The target is a NUDIX domain-containing protein from an uncultured Tenacibaculum species.

Target sequence: MKIVKEYSSGGVIFRKVDNKNKEVLLIRVRKNGFELPKGHIEQGESESQAAIRECKEEVGIINDLVLGDKVGEIAYSFISENKTIQKKVSYYSITFSGVFNYIKPKNTREIIWISERELETIELVNEELRSIIAKCLL

Starting nanobody, numbered sequentially along the chain: QVQLQESGGGLVQPGGSLRLSCAASGSTGIIHLMGWYRQPPGKQREWVATINYYGKTAYADSVKGRFAISRDNAKNTVYLQMNDLKPEDTAVYYCNALPGLNKSWGQGTQVTVSS

Predicted complex (target, then binder):
């Protein structure tokens, strides 16, 4: 059986609300459930370059983005058309200066800022995202 | 813009129960999170409980086992069942909703636990 590898990168965009509290930006693209902005790594692009680009594309964020550390990965496999697809999504922490400013893309239905308290109950498209998001909120 | 109306507050003796309600109107879609906060006299507003659209809940440690949050999605209403009330539960209780970038808040309802 043929193995196909797919690589994506995304961002955990966070902001400080006060000395103790942070919020993470989530998006909703389809049905019910929030996720982090992400997308395929393009030819000639590093993981971190893709994370920055996908955040700008899927959020429409205008602020200059500041790349932080890699937060983690989500890896999974599935079978499609007699191929095993092995997907890996790398997530980087991302900050910005100034007041959040954006032009919401047409394909992004909602953008929200969530706190640590809200993370426990917010619906996510993939539950593995919860641990990745939590690393930036602590 | 979502508008929120709390009700159900009052004066109750220690050990008693109250049920708070908060109806949301003006929603343009799903209200993903609804919750309760409270502001005790002379203190900052503090989180009490949150519930998502599908009924998943979370509680502050101080109210676990005594308070229960629930919601009726057909009525866009969130409830807080408060049992075994203590004097330290005295506060103005606020509901909130997170339909998007900005939280919406109600005007509050007073709960007083006193003998």
């Amino acid at each position: 059986m043929k193995i196909v590898k797919e690589y994506s990168s995304g961002g955990v965009i966070f902001r400080k609300v006060d000395n103790k509290n942070k919020e993470v930006l989530l998006i909703r693209v389809r049905k019910n459930g929030f996720e982090l902005p992400k997308g395929h790594i393009e030819q000639g692009e590093s993981e971190s370059q893709a994370a920055i680009r996908e955040c700008k594309e899927e959020v429409g964020i205008i602020n200059d983005l500041v790349l932080g550390d890699k937060v983690g990965e989500i890896a999974y496999s599935f079978i499609s058309e007699n191929k095993t697809i092995q997907k890996k999504v790398s997530y980087y922490s991302i900050t910005f200066s100034g007041v959040f400013n954006y032009i919401k893309p047409k394909n992004t239905r909602e953008i929200i800022w969530i706190s640590e308290r809200e993370l426990e109950t917010i619906e996510l498209v993939n539950e593995e995202l919860r641990s990745i998001i939590a690393k930036c909120l602590l | 813009q979502v508008q929120l109306q709390e009700s159900g507050g009052g004066l109750v003796q220690p050990g008693g129960s109250l049920r708070l309600s908060c109806a949301a109107s003006g929603s343009t879609g799903i209200i993903h999170l609804m919750g309760w906060y409270r502001q005790p006299p002379g203190k900052q507003r503090e989180w009490v409980a949150t519930i998502n659209y599908y009924g998943k809940t979370a509680y502050a440690d101080s109210v676990k086992g005594r308070f229960a949050i629930s919601r009726d999605n057909a009525k866009n209403t969130v409830y807080l069942q408060m049992n075994d009330l203590k004097p330290e539960d005295t506060a103005v209780y606020y509901c909130n909703a997170l339909p998007g970038l900005n939280k919406s808040w109600g005007q509050g309802t007073q709960v007083t636990v006193s003998s």

All structures and binding outcomes here come from computer prediction, not from measurement.

What happens when the binder takes H32N, L33F and Y54N? H32 touches the target's F34 and hydrogen-bonds to E110, L33 rests against its E118, T121 and I122, and Y54 bonds to its N32 and touches E123.

The trio is predicted to boost binding and becomes the reference, the design that subsequent mutations build on. The new N32 and F33 keep their predecessors' partners, while N54 hydrogen-bonds to the target's E123. The binder's T50 also gains a bond to the target's R117 backbone. Phenylalanine may fill its site more fully than leucine, though no single mutation can take the credit.

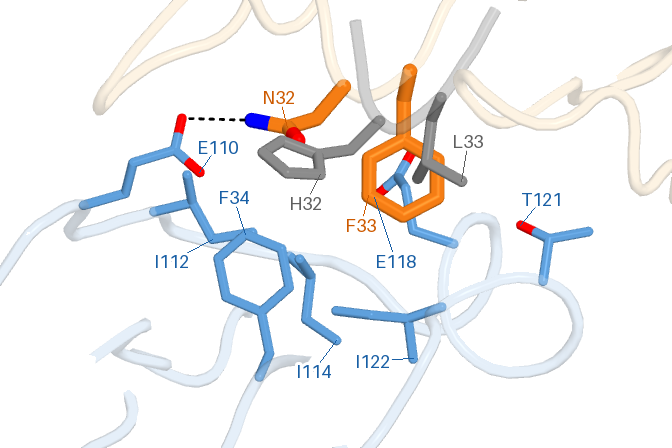
L33F and H32N near the target's F34, E110, E118, T121 and I122, with old side chains gray, new ones orange and target residues blue. Only one of the repeated predictions is pictured each time, with dashes for its possible hydrogen bonds; the discussion ignores those that don't recur across predictions.

How do T50D, K56Y and A58S fare in the binder's CDR2 loop? T50 bonds to the target's R117 backbone, K56 bonds to the E120 backbone and touches T121, and A58 lies against E120.

The calculation strongly disfavors them and finds no reliable placement for the binder. One possible cause is the added negative charge near the target's E118 and E120.

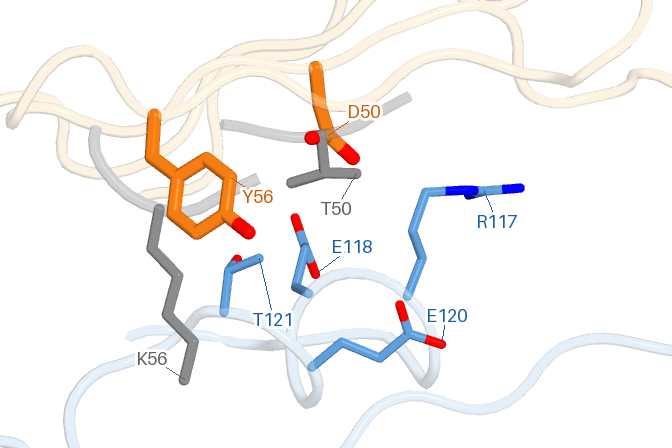
T50D and K56Y beside the target's R117, E118, E120 and T121.

What about L98V, N102F and K103R in CDR3? L98 touches the target's I112, N102 hydrogen-bonds to R15, and K103 bonds to S115 and forms a salt bridge with E118.

This step ranks better, and all three mutations enter the reference. V98 still meets the target's I112, and F102 has no lasting partner. R103 keeps both of lysine's interactions and adds a salt bridge to the target's E23. Arginine's broad, charged tip can span two carboxylates, which plausibly contributes.

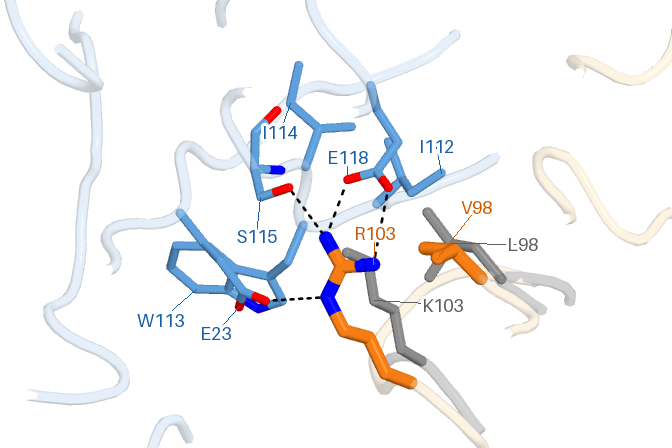
K103R and L98V with the target's E23, I112, S115 and E118.

Does the same loop accept P99V and L101V? P99 only grazes the target's E110 and I112, while L101 sits against its Y102 and I111.

The result is a predicted gain, and both are carried forward. V99 makes no consistent contact, but V101 reaches the target's F100 and W113 as well as Y102 and I111. The compact, branched valine seems to nestle further into this hydrophobic patch, perhaps outweighing the loss of R103's bond to the target's S115.

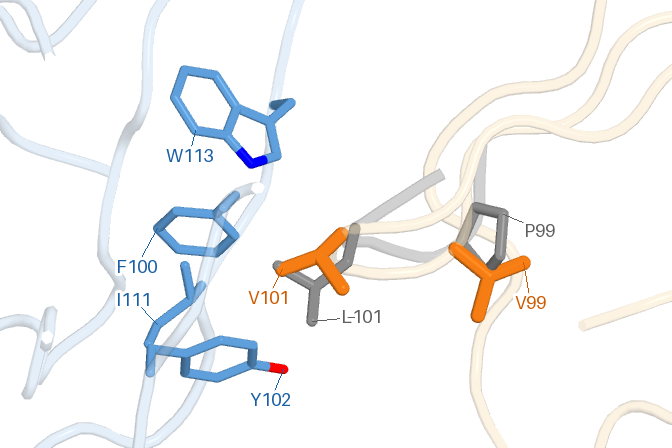
L101V and P99V with the target's F100, Y102, I111 and W113.

Where do F33T, N54D and K56R lead? F33 now lies against the target's I112, E118, T121 and I122, N54 bonds to E123, and K56 bonds to the E120 backbone near R130.

They lead to a large predicted loss, with no dependable binding geometry. Threonine probably leaves much of the ring's space empty, and aspartate puts a negative charge where the target's E123 could repel it.

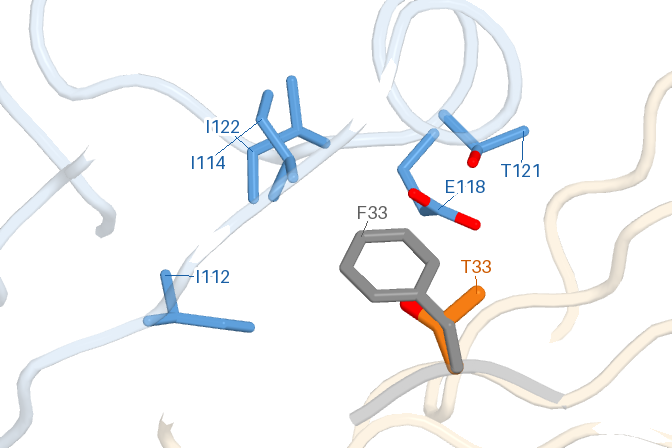
F33T overlaid on the reference pose, near the target's I112, E118, T121 and I122.

What if F33V is paired with T50W? The phenylalanine covers the target's surface around I112 and I122, and the threonine bonds to its R117 backbone.

The pair ranks far worse, and the complex cannot be modelled with confidence. Valine may be too small for one site, tryptophan too bulky for the other, or both.

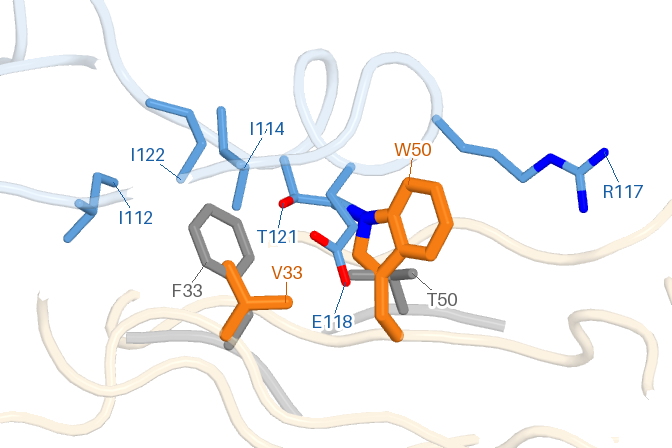
F33V and T50W with the target's I112, R117, E118, T121 and I122.

How does the interface respond to N32V and T50Q? The binder's N32 hydrogen-bonds to the target's E110 and touches I112, while T50 holds the R117 backbone.

Predicted binding falls steeply. V32 touches the target's F34 and I112 but cannot bond to E110. Q50 keeps the backbone bond, adds one to T121 and presses against R117 and E118, yet the binder's F33 and K56 both lose contacts. The longer side chain may push its neighbors out of position.

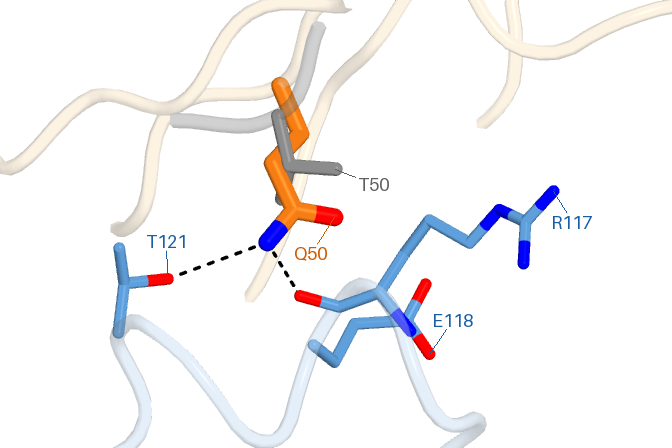
T50Q beside the target's R117, E118 and T121.

What comes of T28D and N52S? T28 has no regular partner on the target, whereas N52 hydrogen-bonds to the target's T121 backbone.

The ranking is essentially unchanged, and the reference stays. D28 also remains unengaged, S52 just brushes the target's T121, and K56 loses its bond to the E120 backbone. Neither backbone bond therefore appears indispensable.

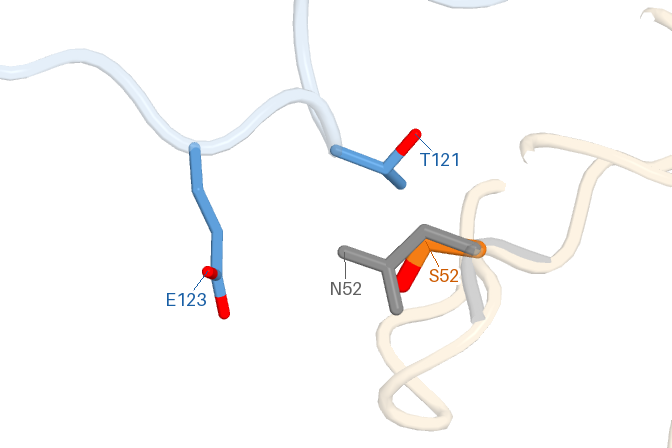
N52S near the target's T121 and E123.

And F33Y together with N52Q? The first adds a hydroxyl to the ring lying on the target's I112, E118, T121 and I122, and the second lengthens the side chain bonded to the T121 backbone.

This combination is heavily disfavored by the calculation. Y33 hydrogen-bonds to the target's T121 and the backbones of E118 and I122, but Q52 makes only glancing contact, and T50 and K56 lose their backbone bonds. Accommodating the longer residues may shift CDR2, so new hydrogen bonds need not mean a better fit.

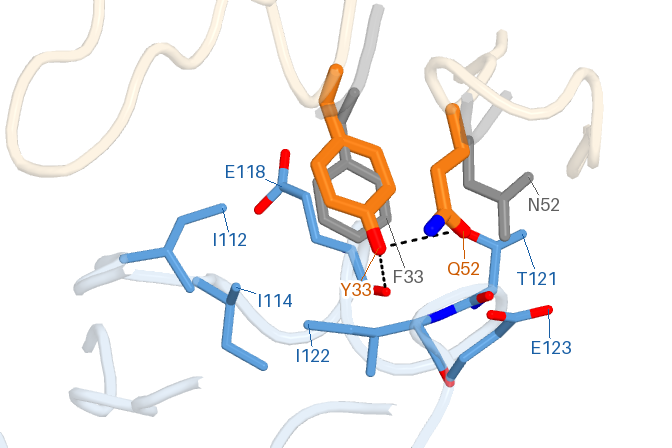
F33Y and N52Q with the target's I112, E118, T121, I122 and E123.

What do F33V, K56L and V98E do? F33 and V98 share the target's I112, and K56 meets its E120 and T121.

They are predicted to diminish binding sharply, leaving the binder's position uncertain. Besides removing the ring, this step sets a carboxylate against a hydrophobic residue and near the target's E118, probably a poor match on both counts.

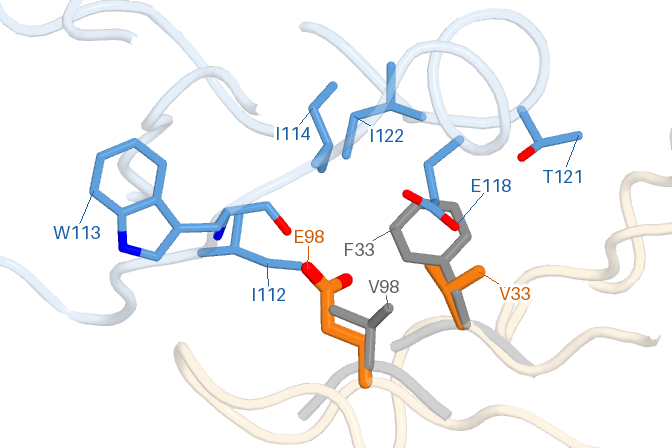
F33V and V98E overlaid on the reference pose, near the target's I112, W113, E118 and I122.

What follows from F33N and G100V? F33 spans the target's I112, E118, T121 and I122, while the binder's G100 skims the strand from I111 to W113.

A large predicted loss follows, without a trustworthy pose. Asparagine offers little nonpolar surface in place of the ring, and valine may crowd a spot where glycine lets the loop approach closely.

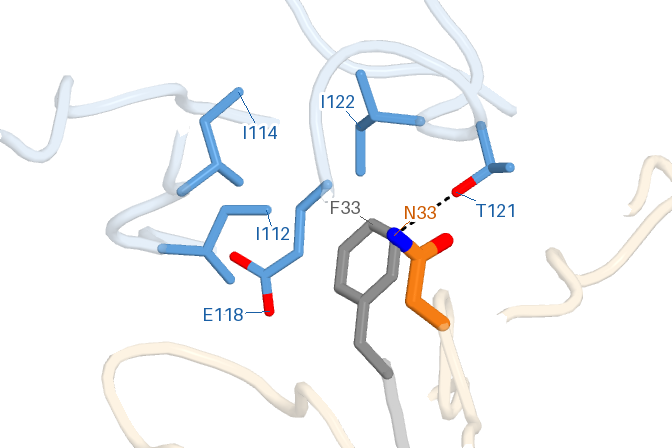
F33N with the target's I112, I114, E118, T121 and I122.

How do N52H, K56H and A58N compare with the reference? N52 and K56 bond to the backbones of the target's T121 and E120 respectively, and A58 touches E120.

They rank much worse. Both histidines remain near the target's T121 and N58 meets E120, but both backbone bonds vanish. Since N52S lost those without penalty, the more telling changes may be that T50 releases the target's R117 and F33 leaves T121.

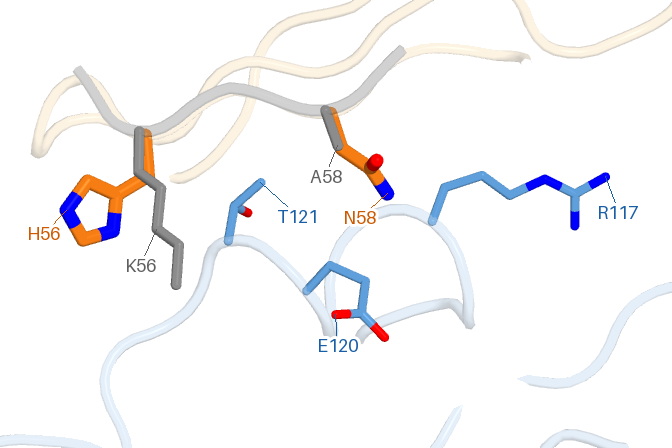
K56H and A58N beside the target's R117, E120 and T121.

What is the effect of F33V, N52D and R103S? These replace the ring on the target's I112 and I122, the bond to its T121 backbone, and the side chain bridging E23 and E118.

The calculation disfavors them by a wide margin and settles on no convincing complex. Losing a positive charge and gaining a negative one likely suits this glutamate-rich surface poorly, on top of the missing ring.

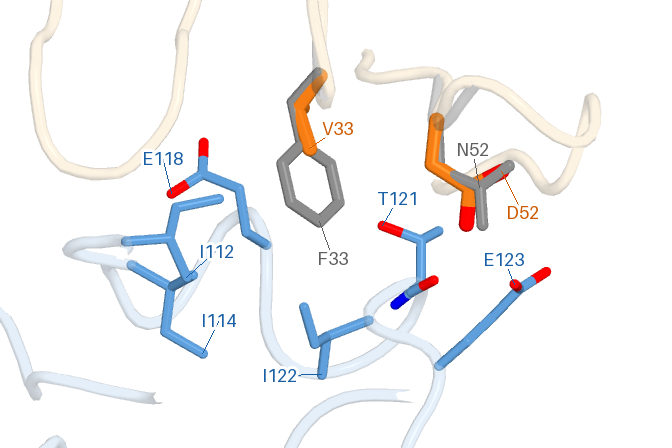
F33V and N52D overlaid on the reference pose, near the target's I112, E118, T121, I122 and E123.

How does the design do with N32K, A58R and V101I? The binder's N32 bonds to the target's E110, A58 touches E120, and V101 sits among F100, Y102, I111 and W113.

It ranks far lower. K32 and R58 form salt bridges with the target's E110 and E120, but K32 also approaches its positive R28. I101 gains a backbone bond to the target's R15 while losing F100 and I111, and T50 and K56 lose their backbone bonds. Charge pairing apparently cannot make up for the altered fit.

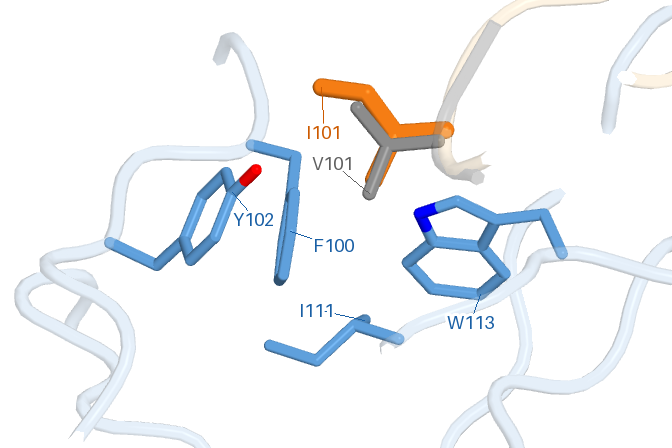
V101I with the target's F100, Y102, I111 and W113.

What about N52D, T57S and V101P? N52 bonds to the target's T121 backbone, T57 lightly brushes E120 and T121, and V101 occupies the hydrophobic patch around W113.

These bring a heavy predicted loss. P101 retains only the target's Y102, while D52 and S57 scarcely reach T121. F33, T50 and N54 lose interactions too. Proline may bend the loop away from the patch, and aspartate may be unwelcome near the target's E123.

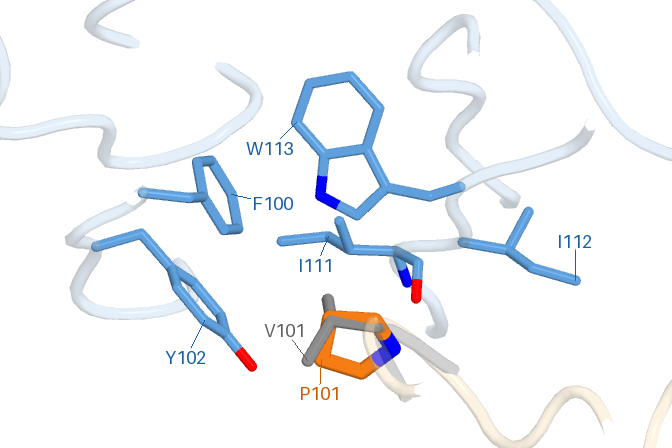
V101P with the target's F100, Y102, I111, I112 and W113.

Where do V98S and R103H leave the binder? V98 leans on the target's I112, and R103 pairs with its E23 and E118.

Binding is predicted to diminish greatly. S98 hydrogen-bonds to the target's E118 and H103 to E23, but both salt bridges are gone. The binder's positions 32, 33 and 98 all lose the target's I112, and T50 loses its bond. Neutral hydrogen bonds seem a weak substitute for charge pairing and hydrophobic cover.

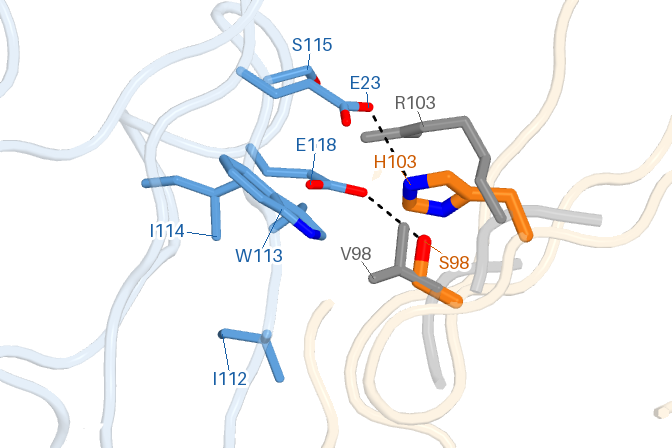
R103H and V98S with the target's E23, I112, S115 and E118.

What results from K56I, V101E and R103Q? K56 meets the target's E120 and T121, V101 its aromatic F100, Y102 and W113, and R103 its E23 and E118.

The variant ranks much worse and has no credible docking arrangement. It removes two positive charges facing glutamates and places an acid in a hydrophobic patch, any of which could hurt.

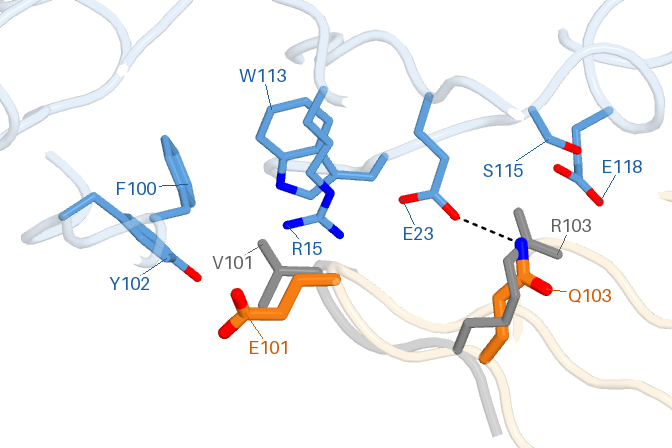
V101E and R103Q with the target's E23, F100, Y102, W113 and E118.

How do F33R, N52K and A58Y play out? F33 rests on the target's I112, E118, T121 and I122, N52 bonds to the T121 backbone, and A58 touches E120.

The calculation strongly disfavors the set and cannot place the binder reliably. Positive charge might seem attractive here, but arginine may suit the isoleucines poorly, and the other two residues may be too large.

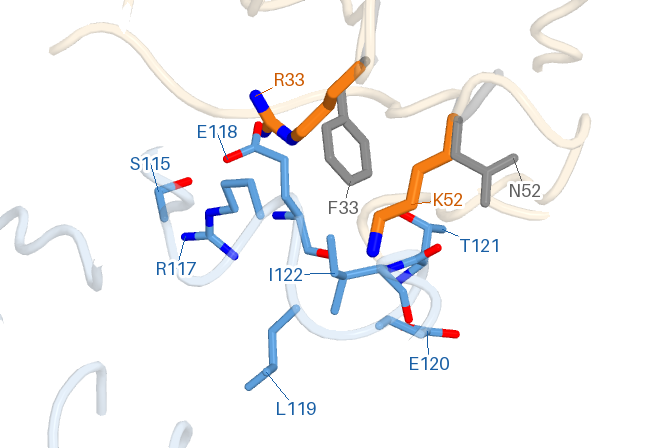
F33R and N52K overlaid on the reference pose, near the target's E118, E120, T121 and I122.

The best design overall comes from the fourth step and carries H32N, L33F, Y54N, L98V, P99V, L101V, N102F and K103R. It ranks far better than the start, with a confidently predicted interface.

Final sequence: QVQLQESGGGLVQPGGSLRLSCAASGSTGIINFMGWYRQPPGKQREWVATINYNGKTAYADSVKGRFAISRDNAKNTVYLQMNDLKPEDTAVYYCNAVVGVFRSWGQGTQVTVSS

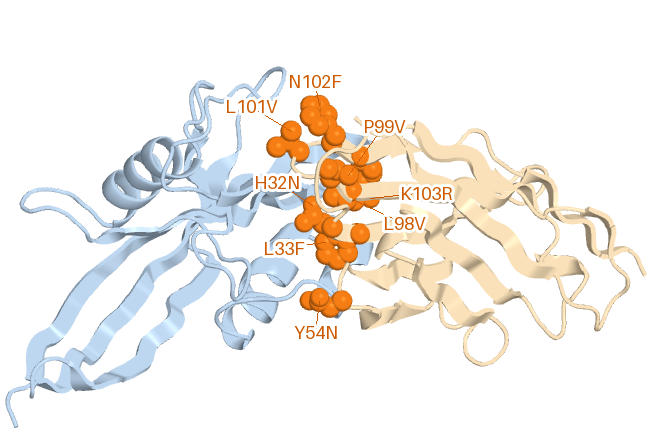
The final complex, with the target pale blue, the binder pale orange and side chains that differ from the start as orange spheres.

What, then, does this target want? The predictions favor hydrophobic cover in two places: phenylalanine at binder position 33 and valine at 98 around the target's I112, with the ring extending to T121 and I122, and valine at 101 among the target's F100, Y102, I111 and W113. They favor arginine at 103, bridging the target's E23 and E118, and asparagines at 32 and 54, bonding to its E110 and E123.

Along the target's R117 to T121, the favored binder keeps framework Y37 and W47 against R117, retains K56, and has small residues at 50, 52 and 58, with serine tolerated at 52. The calculations argue against replacing F33, enlarging those small residues, adding acids near the target's glutamates or hydrophobic patches, and giving up the charge at 103. Because every step combines mutations, these preferences are inferences rather than isolated effects.